Engineer: The target is the bacterial putative restriction-modification system control element Bcll: MNIVDIFSKNLKKYRLEKKLSQEKLAELCSFNRTYISSLERGIRTPSLKSIEIISEKLEIDVYLLFIK

The starting nanobody is: EVQLVESGGGLVQPGGSLRLSCAASGFPILLARMSWVRQAPGKGLEWVATISALLGRTDYVDSVKGRFTISRDNAKKSLYLQMNSLRAEDTAVYYCAKGFERRGTYQYRGQGTLVTVSS

Folding the sequences together gives this model.
């Protein structure tokens, strides 16, 4: 499992723990919902800016997105 | 195990300066949101400053803007708070904290270092 797969799984995990839909998370981050969906499916890799925004809106430390 | 140990507090006259340090272990400090919070005698915790994980963006409570600077050094695994133009109202125990505030506190913070600003 590569780092993109780890990120994608953790993104979904922490989004669901916050009880957020993909649409609601995208709205909070000022992203298109399609982008959140593509990140969770592992189709796209996020930029460092996107990773930071996501971690801030999920209220988790960024490194948690990259550990199993 | 996350460990945070603050140091550098002391007695200083108004208008003086101090530099607080926080030794961090058990996590990659560059990849963590880090904050300084303080507690004046008889008061609750007050957020002072934060540095973001990846981009190093900083933010401060209005009362310290222009006087305090948060920074970190990943090689030394340390967080810093440079405090200039200190005032009596800055007297408090200062804590470094990892992560996000929840329920008025932080899960990961040290034991604190006392800063006393007095003539």
């Amino acid at each position: 499992m590569n780092i993109v797969d780890i990120f994608s799984k953790n993104l979904k995990k922490y989004r669901l723990e916050k009880k957020l839909s993909q649409e609601k998370l995208a709205e909070l981050c000022s992203f298109n919902r399609t982008y959140i969906s593509s990140l969770e499916r592992g189709i796209r890799t996020p930029s460092l800016k996107s990773i930071e925004i996501i971690s801030e809106k999920l209220e988790i430390d960024v490194y948690l997105l990259f550990i199993k | 195990e996350v460990q945070l140990v603050e140091s550098g507090g002391g007695l200083v006259q108004p208008g003086g300066s101090l530099r607080l340090s926080c030794a961090a272990s058990g996590f990659p400090i560059l990849l963590a949101r880090m904050s300084w919070v303080r507690q004046a005698p008889g008061k609750g915790l007050e957020w002072v400053a934060t540095i973001s994980a990846l981009l190093g963006r900083t933010d401060y409570v209005d009362s310290v803007k222009g006087r305090f600077t948060i920074s970190r050094d990943n090689a030394k695994k340390s967080l810093y708070l440079q405090m200039n133009s200190l005032r009596a109202e800055d007297t408090a125990v200062y804590y470094c904290a990892k992560g996000f505030e929840r329920r008025g506190t932080y899960q990961y913070r040290g034991q604190g270092t006392l800063v006393t600003v007095s003539s």

Where do they meet?

Analyst: All structures and binding outcomes here come from computation rather than measurement. Numbering runs sequentially along each chain, not by an antibody scheme.

The binder's CDR1 gathers around target Tyr63, while its Arg33 forms a salt bridge with target Glu56. In CDR2, Leu54 rests against target Leu48, Ile51, Glu52 and Val62, and Leu55 against Lys49 and Glu52. In CDR3, Lys98 pairs with target Asp61, and Phe100 covers target Glu56, Glu59 and Ile60.

Engineer: Is the L55S and F100N variant expected to keep, gain or lose binding?

Analyst: It is predicted to lose a great deal. No reliable bound arrangement emerges. Two hydrophobic side chains become smaller and polar, probably covering less of the target, though neither mutation can be blamed alone.

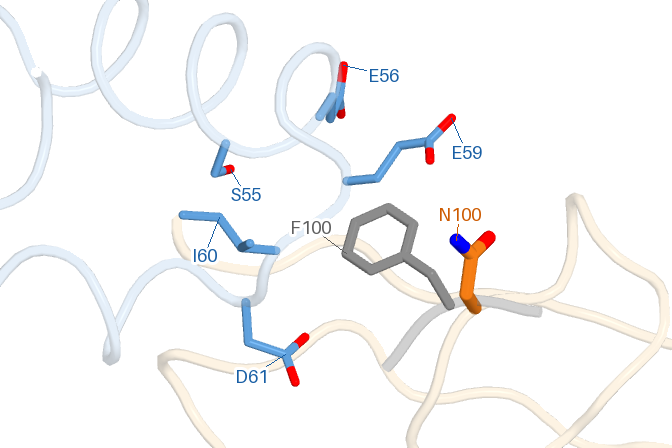
F100N beside target Glu56, Glu59 and Ile60, with the old side chain gray, the new one orange and target residues blue. Only one of the repeated predictions is pictured each time, with dashes for its possible hydrogen bonds; a bond that most other predictions lack is treated as absent in the text.

Engineer: Say whether F27A with L54F hurts or helps.

Analyst: Neither, by prediction, so the starting design remains the current lead. Binder Phe54 keeps leucine's contacts, suggesting room for a ring. Binder residues 27, 28 and 31 lose their packing against target Tyr63, while binder Arg57 gains a possibly compensating salt bridge to Glu56.

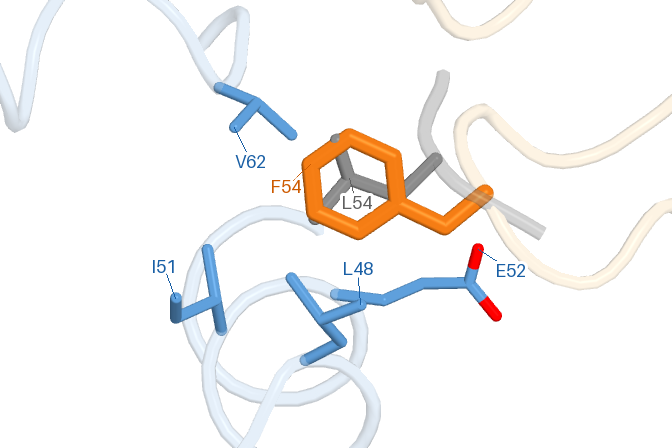
L54F among target Leu48, Ile51, Glu52 and Val62.

Engineer: If we swap in R33S and L54W, does the binder hold on differently?

Analyst: Yes, its predicted hold is far weaker, and its placement is uncertain. Serine cannot reproduce arginine's salt bridge to target Glu56, and tryptophan may be too large for the patch around target Ile51.

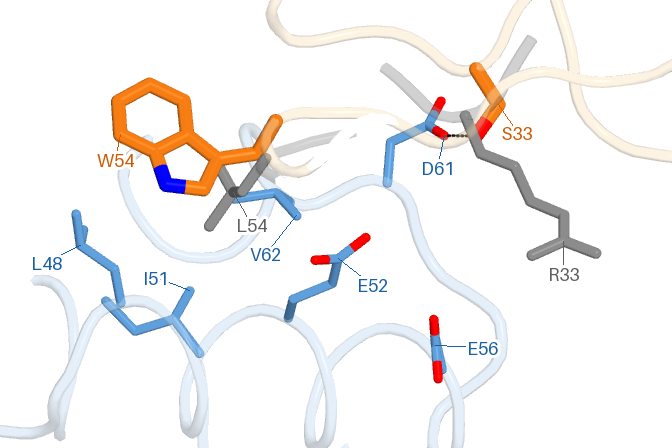
R33S and L54W with target Ile51, Glu56, Asp61 and Val62.

Engineer: What happens to binding with P28F and F100R?

Analyst: It is predicted to weaken. Binder Arg100 makes a salt bridge to target Glu56 and still touches Glu59, but gives up Ile60. Binder Phe28 lacks proline's contact with target Tyr63, and hydrogen bonds from binder Arg33 and Lys98 disappear. The added charge pair apparently cannot cover those losses.

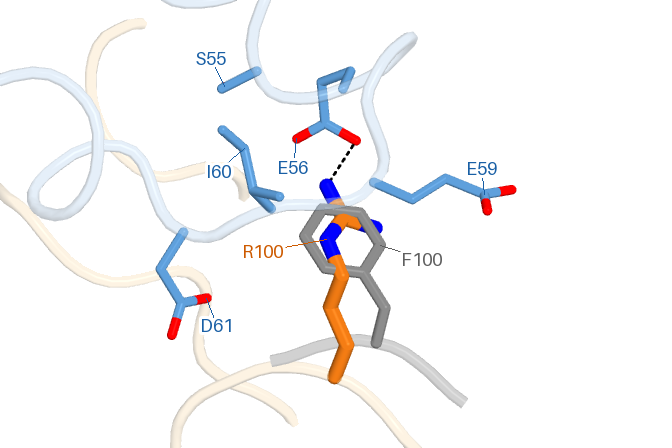
F100R beside target Glu56, Glu59 and Ile60.

Engineer: Should L31Y with L54W keep, gain or lose binding?

Analyst: A large loss is predicted, with no dependable pose. Both leucines lie against target Val62, and larger rings may crowd it. Tryptophan at binder position 54 is again suspect, though not isolated.

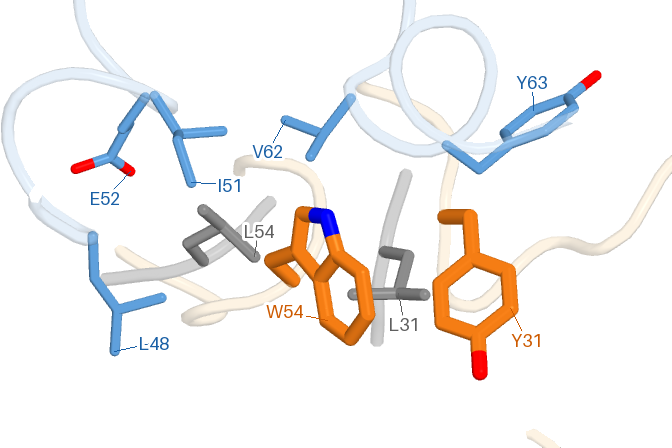
L31Y and L54W with target Ile51, Val62 and Tyr63.

Engineer: Does L55R with R57Y hurt or help?

Analyst: It hurts predicted binding, and the new contacts are uncertain. Binder Arg57 only grazes target Glu52, whereas Leu55 leans on target Lys49, where an arginine could meet charge repulsion.

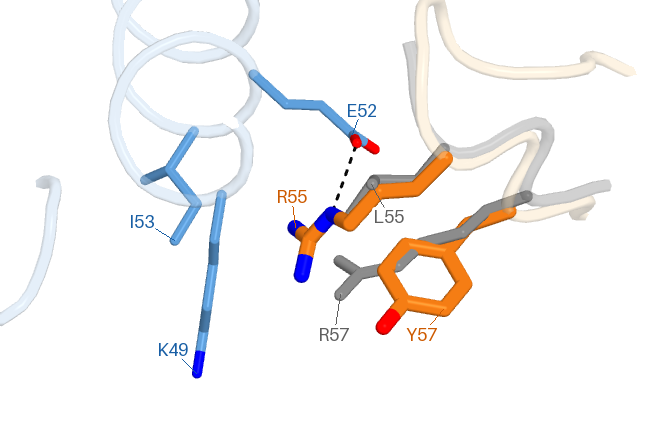
L55R and R57Y near target Lys49, Glu52 and Ile53.

Engineer: Do L30F and R57Y change the binder's hold?

Analyst: Yes, it is predicted to hold better, and this variant becomes the current lead. Binder residue 30 has no stable target contact before or after, and Tyr57 only brushes target Glu52. Binder Ala53 gains a backbone hydrogen bond to Glu52, while Pro28 and Leu31 lose their packing. These contacts don't clearly explain the gain.

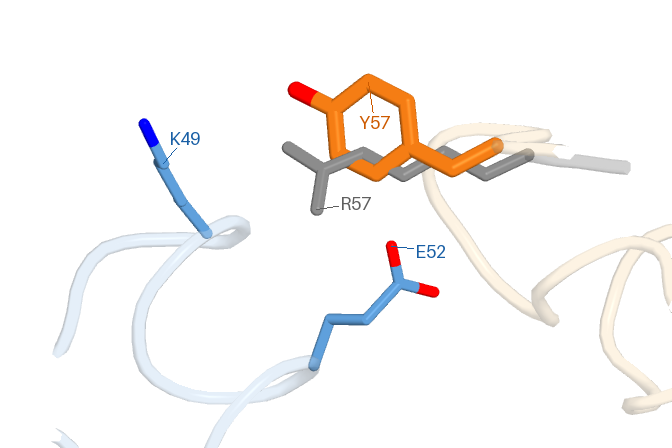
R57Y near target Lys49 and Glu52.

Engineer: What happens if we add L54R and L55W to that?

Analyst: Predicted binding gets much weaker, and no convincing complex forms. Arginine brings charge to where leucine meets the target's hydrophobic Ile51 and Val62, which is probably costly. Tryptophan may also fit poorly beside target Lys49.

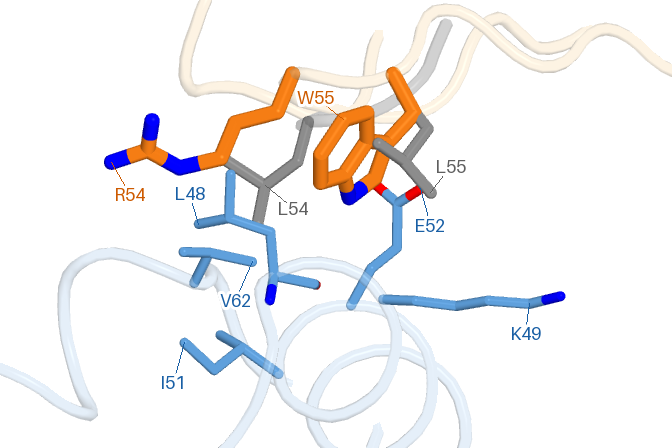
L54R and L55W, overlaid on the earlier pose, with target Lys49, Ile51 and Val62.

Engineer: Would you expect F100L with R102Y to keep, gain or lose binding?

Analyst: To lose heavily, according to the prediction, which leaves the pose unresolved. Leucine may cover target Glu56, Glu59 and Ile60 less well than a flat ring, and tyrosine may not replace arginine's hydrogen bond to the Glu59 backbone.

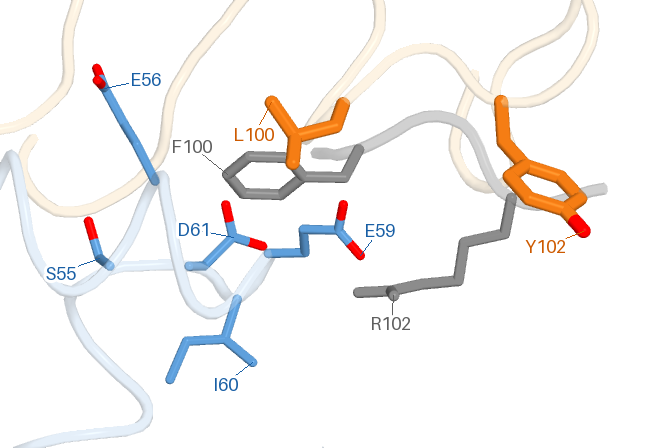
F100L and R102Y beside target Glu56, Glu59 and Ile60.

Engineer: Tell me whether F100P with T105N hurts or helps.

Analyst: It hurts predicted binding badly, leaving no trustworthy placement. Binder Thr105 has no regular target contact, so suspicion falls on proline, which removes the ring lying against target Ile60 and may reshape CDR3.

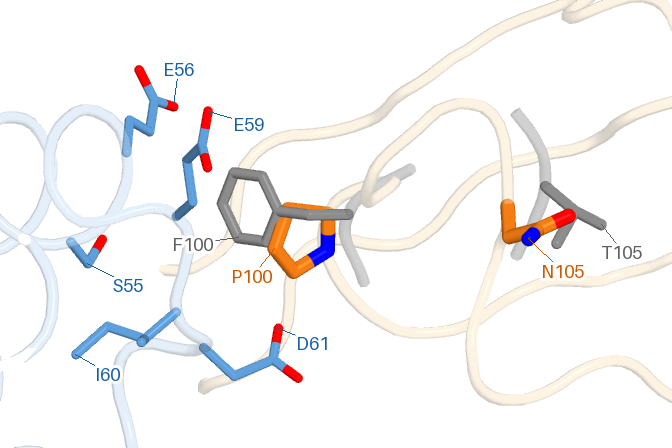
F100P and T105N with target Glu56, Glu59 and Ile60.

Engineer: With L54H and F100M, does the binder hold on any differently?

Analyst: Yes, it is predicted to lose much of its hold, and its contacts cannot be assigned. Histidine may be too polar for target Ile51 and Val62, and flexible methionine lacks phenylalanine's broad face.

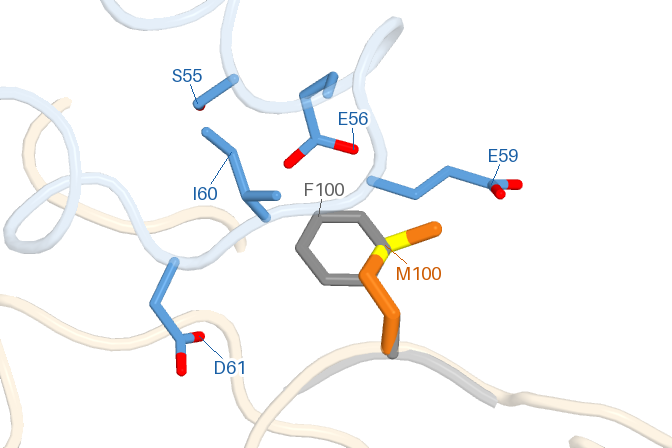
F100M, overlaid on the earlier pose, beside target Glu56, Glu59 and Ile60.

Engineer: What becomes of binding with R33L and L55R?

Analyst: It falls sharply in the prediction, with no clear pose. The mutations remove a positive charge paired with target Glu56 and add one near target Lys49. Net charge is unchanged, which suggests that where the charge sits matters.

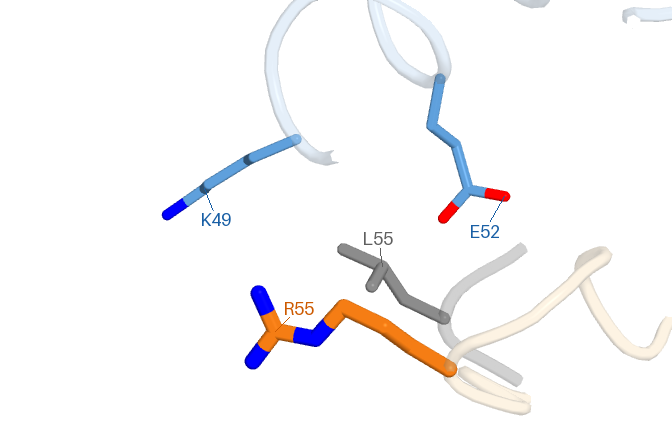
L55R, overlaid on the earlier pose, near target Lys49 and Glu52.

Engineer: Is A53H with F100K likely to keep, gain or lose binding?

Analyst: A large loss is expected, and the bound geometry is uncertain. Binder Ala53 sits close enough for its backbone to hydrogen-bond to target Glu52, so histidine may not fit. Lysine complements the nearby acids but sacrifices the ring's packing.

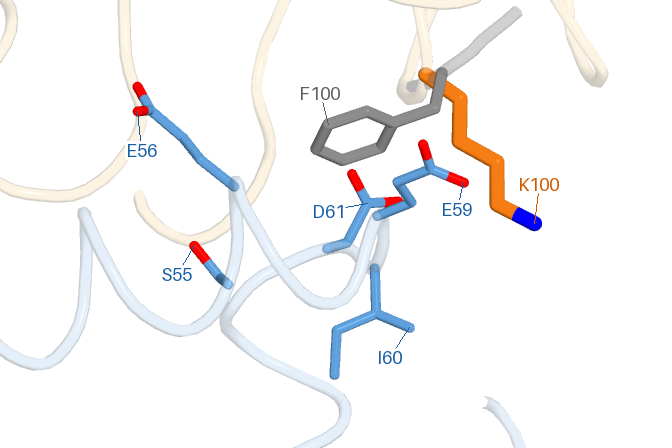
F100K beside target Glu56, Glu59 and Ile60.

Engineer: Do A53K and L54R hurt or help?

Analyst: They hurt greatly in the model, which finds no settled complex. Although the site is acidic overall, binder Leu54 touches its hydrophobic part, where two long, charged side chains are probably hard to bury.

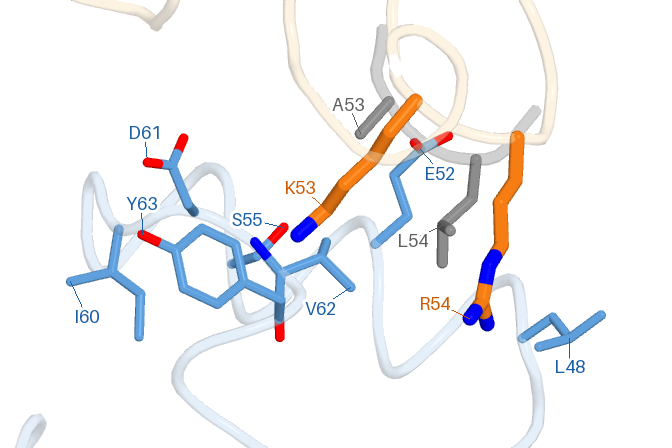
A53K and L54R, overlaid on the earlier pose, with target Leu48, Glu52 and Val62.

Engineer: If we swap in S52N and L54N, does the hold change?

Analyst: Yes, the predicted hold is far weaker, without a reliable pose. Asparagine may disturb binder Ser52's hydrogen bond to target Glu52, and it seems a poor substitute for leucine against target Ile51 and Val62.

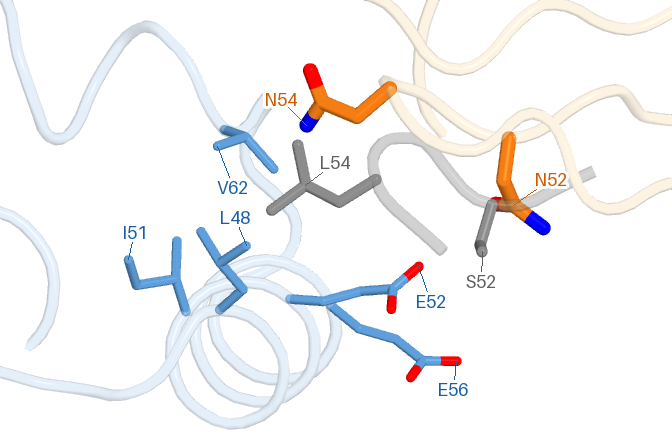
S52N and L54N with target Ile51, Glu52, Glu56 and Val62.

Engineer: What happens to binding if we go with L31G and S52R?

Analyst: It is predicted to improve greatly, making this variant the current lead. Where serine hydrogen-bonds to target Glu52, binder Arg52 forms salt bridges with both Glu52 and Glu56. Binder Gly31 replaces a leucine that no longer makes steady contact, and hydrogen-bonds backbone to backbone with target Val62 and Tyr63, perhaps because glycine permits a closer approach.

Binder Phe27 and Pro28 gain packing against Tyr63, and Ala32 against target Asp61, although binder residues 53 to 55 lose their backbone hydrogen bonds to Glu52. Either mutation, or both, could drive the gain.

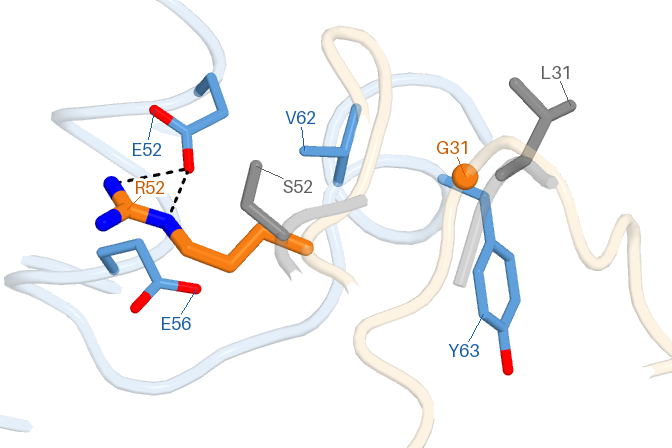
L31G and S52R with target Glu52, Glu56, Val62 and Tyr63.

Engineer: Is F27M with R102Y expected to keep, gain or lose binding?

Analyst: It is expected to lose a lot. Binder Met27 lacks phenylalanine's contact with target Tyr63, and Tyr102 drops the hydrogen bond to the target's Glu59 backbone. Binder Pro28's packing and Gly31's hydrogen bonds also vanish. CDR2 regains backbone bonds to target Glu52, apparently too little to compensate.

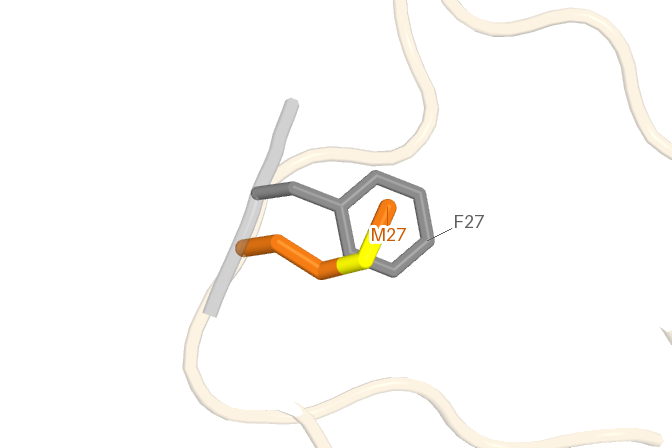
F27M, with the previous binder overlaid on the new pose and no target residue near enough to draw.

Engineer: Which design comes out best overall?

Analyst: The one carrying L30F, L31G, S52R and R57Y, which has a confidently modelled interface and is predicted to bind far better than the start: EVQLVESGGGLVQPGGSLRLSCAASGFPIFGARMSWVRQAPGKGLEWVATIRALLGYTDYVDSVKGRFTISRDNAKKSLYLQMNSLRAEDTAVYYCAKGFERRGTYQYRGQGTLVTVSS

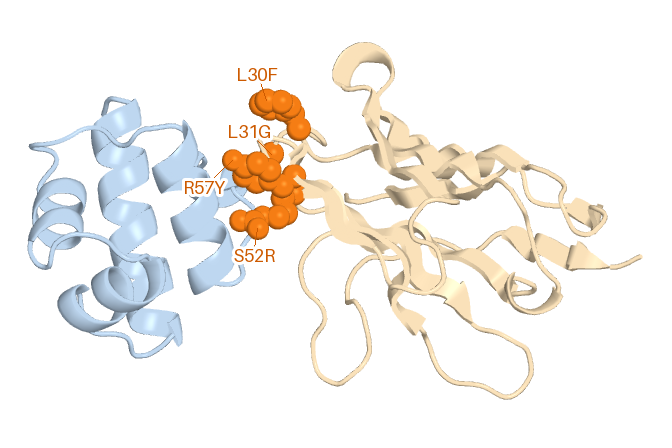
The final complex, with the target pale blue, the binder pale orange and the side chains changed from the start as orange spheres.

Engineer: What does this target want from a binder?

Analyst: The predictions favor positive side chains aimed at particular target acids: binder Arg52 at Glu52 and Glu56, Arg33 at Glu56, and Lys98 at Asp61, with Arg102 reaching the Glu59 backbone. They also favor a close-fitting CDR1, with Phe27 and Pro28 against target Tyr63 and Gly31 pairing with the target backbone.

Alongside those, they favor hydrophobic packing from the binder: leucine or perhaps phenylalanine at 54, leucine at 55 and phenylalanine at 100, with a small residue at 53. They disfavor polar residues or tryptophan at 54, arginine beside target Lys49, and giving up the ring at 100, even for a complementary charge. Because the mutations come in pairs, each single-position preference remains an inference.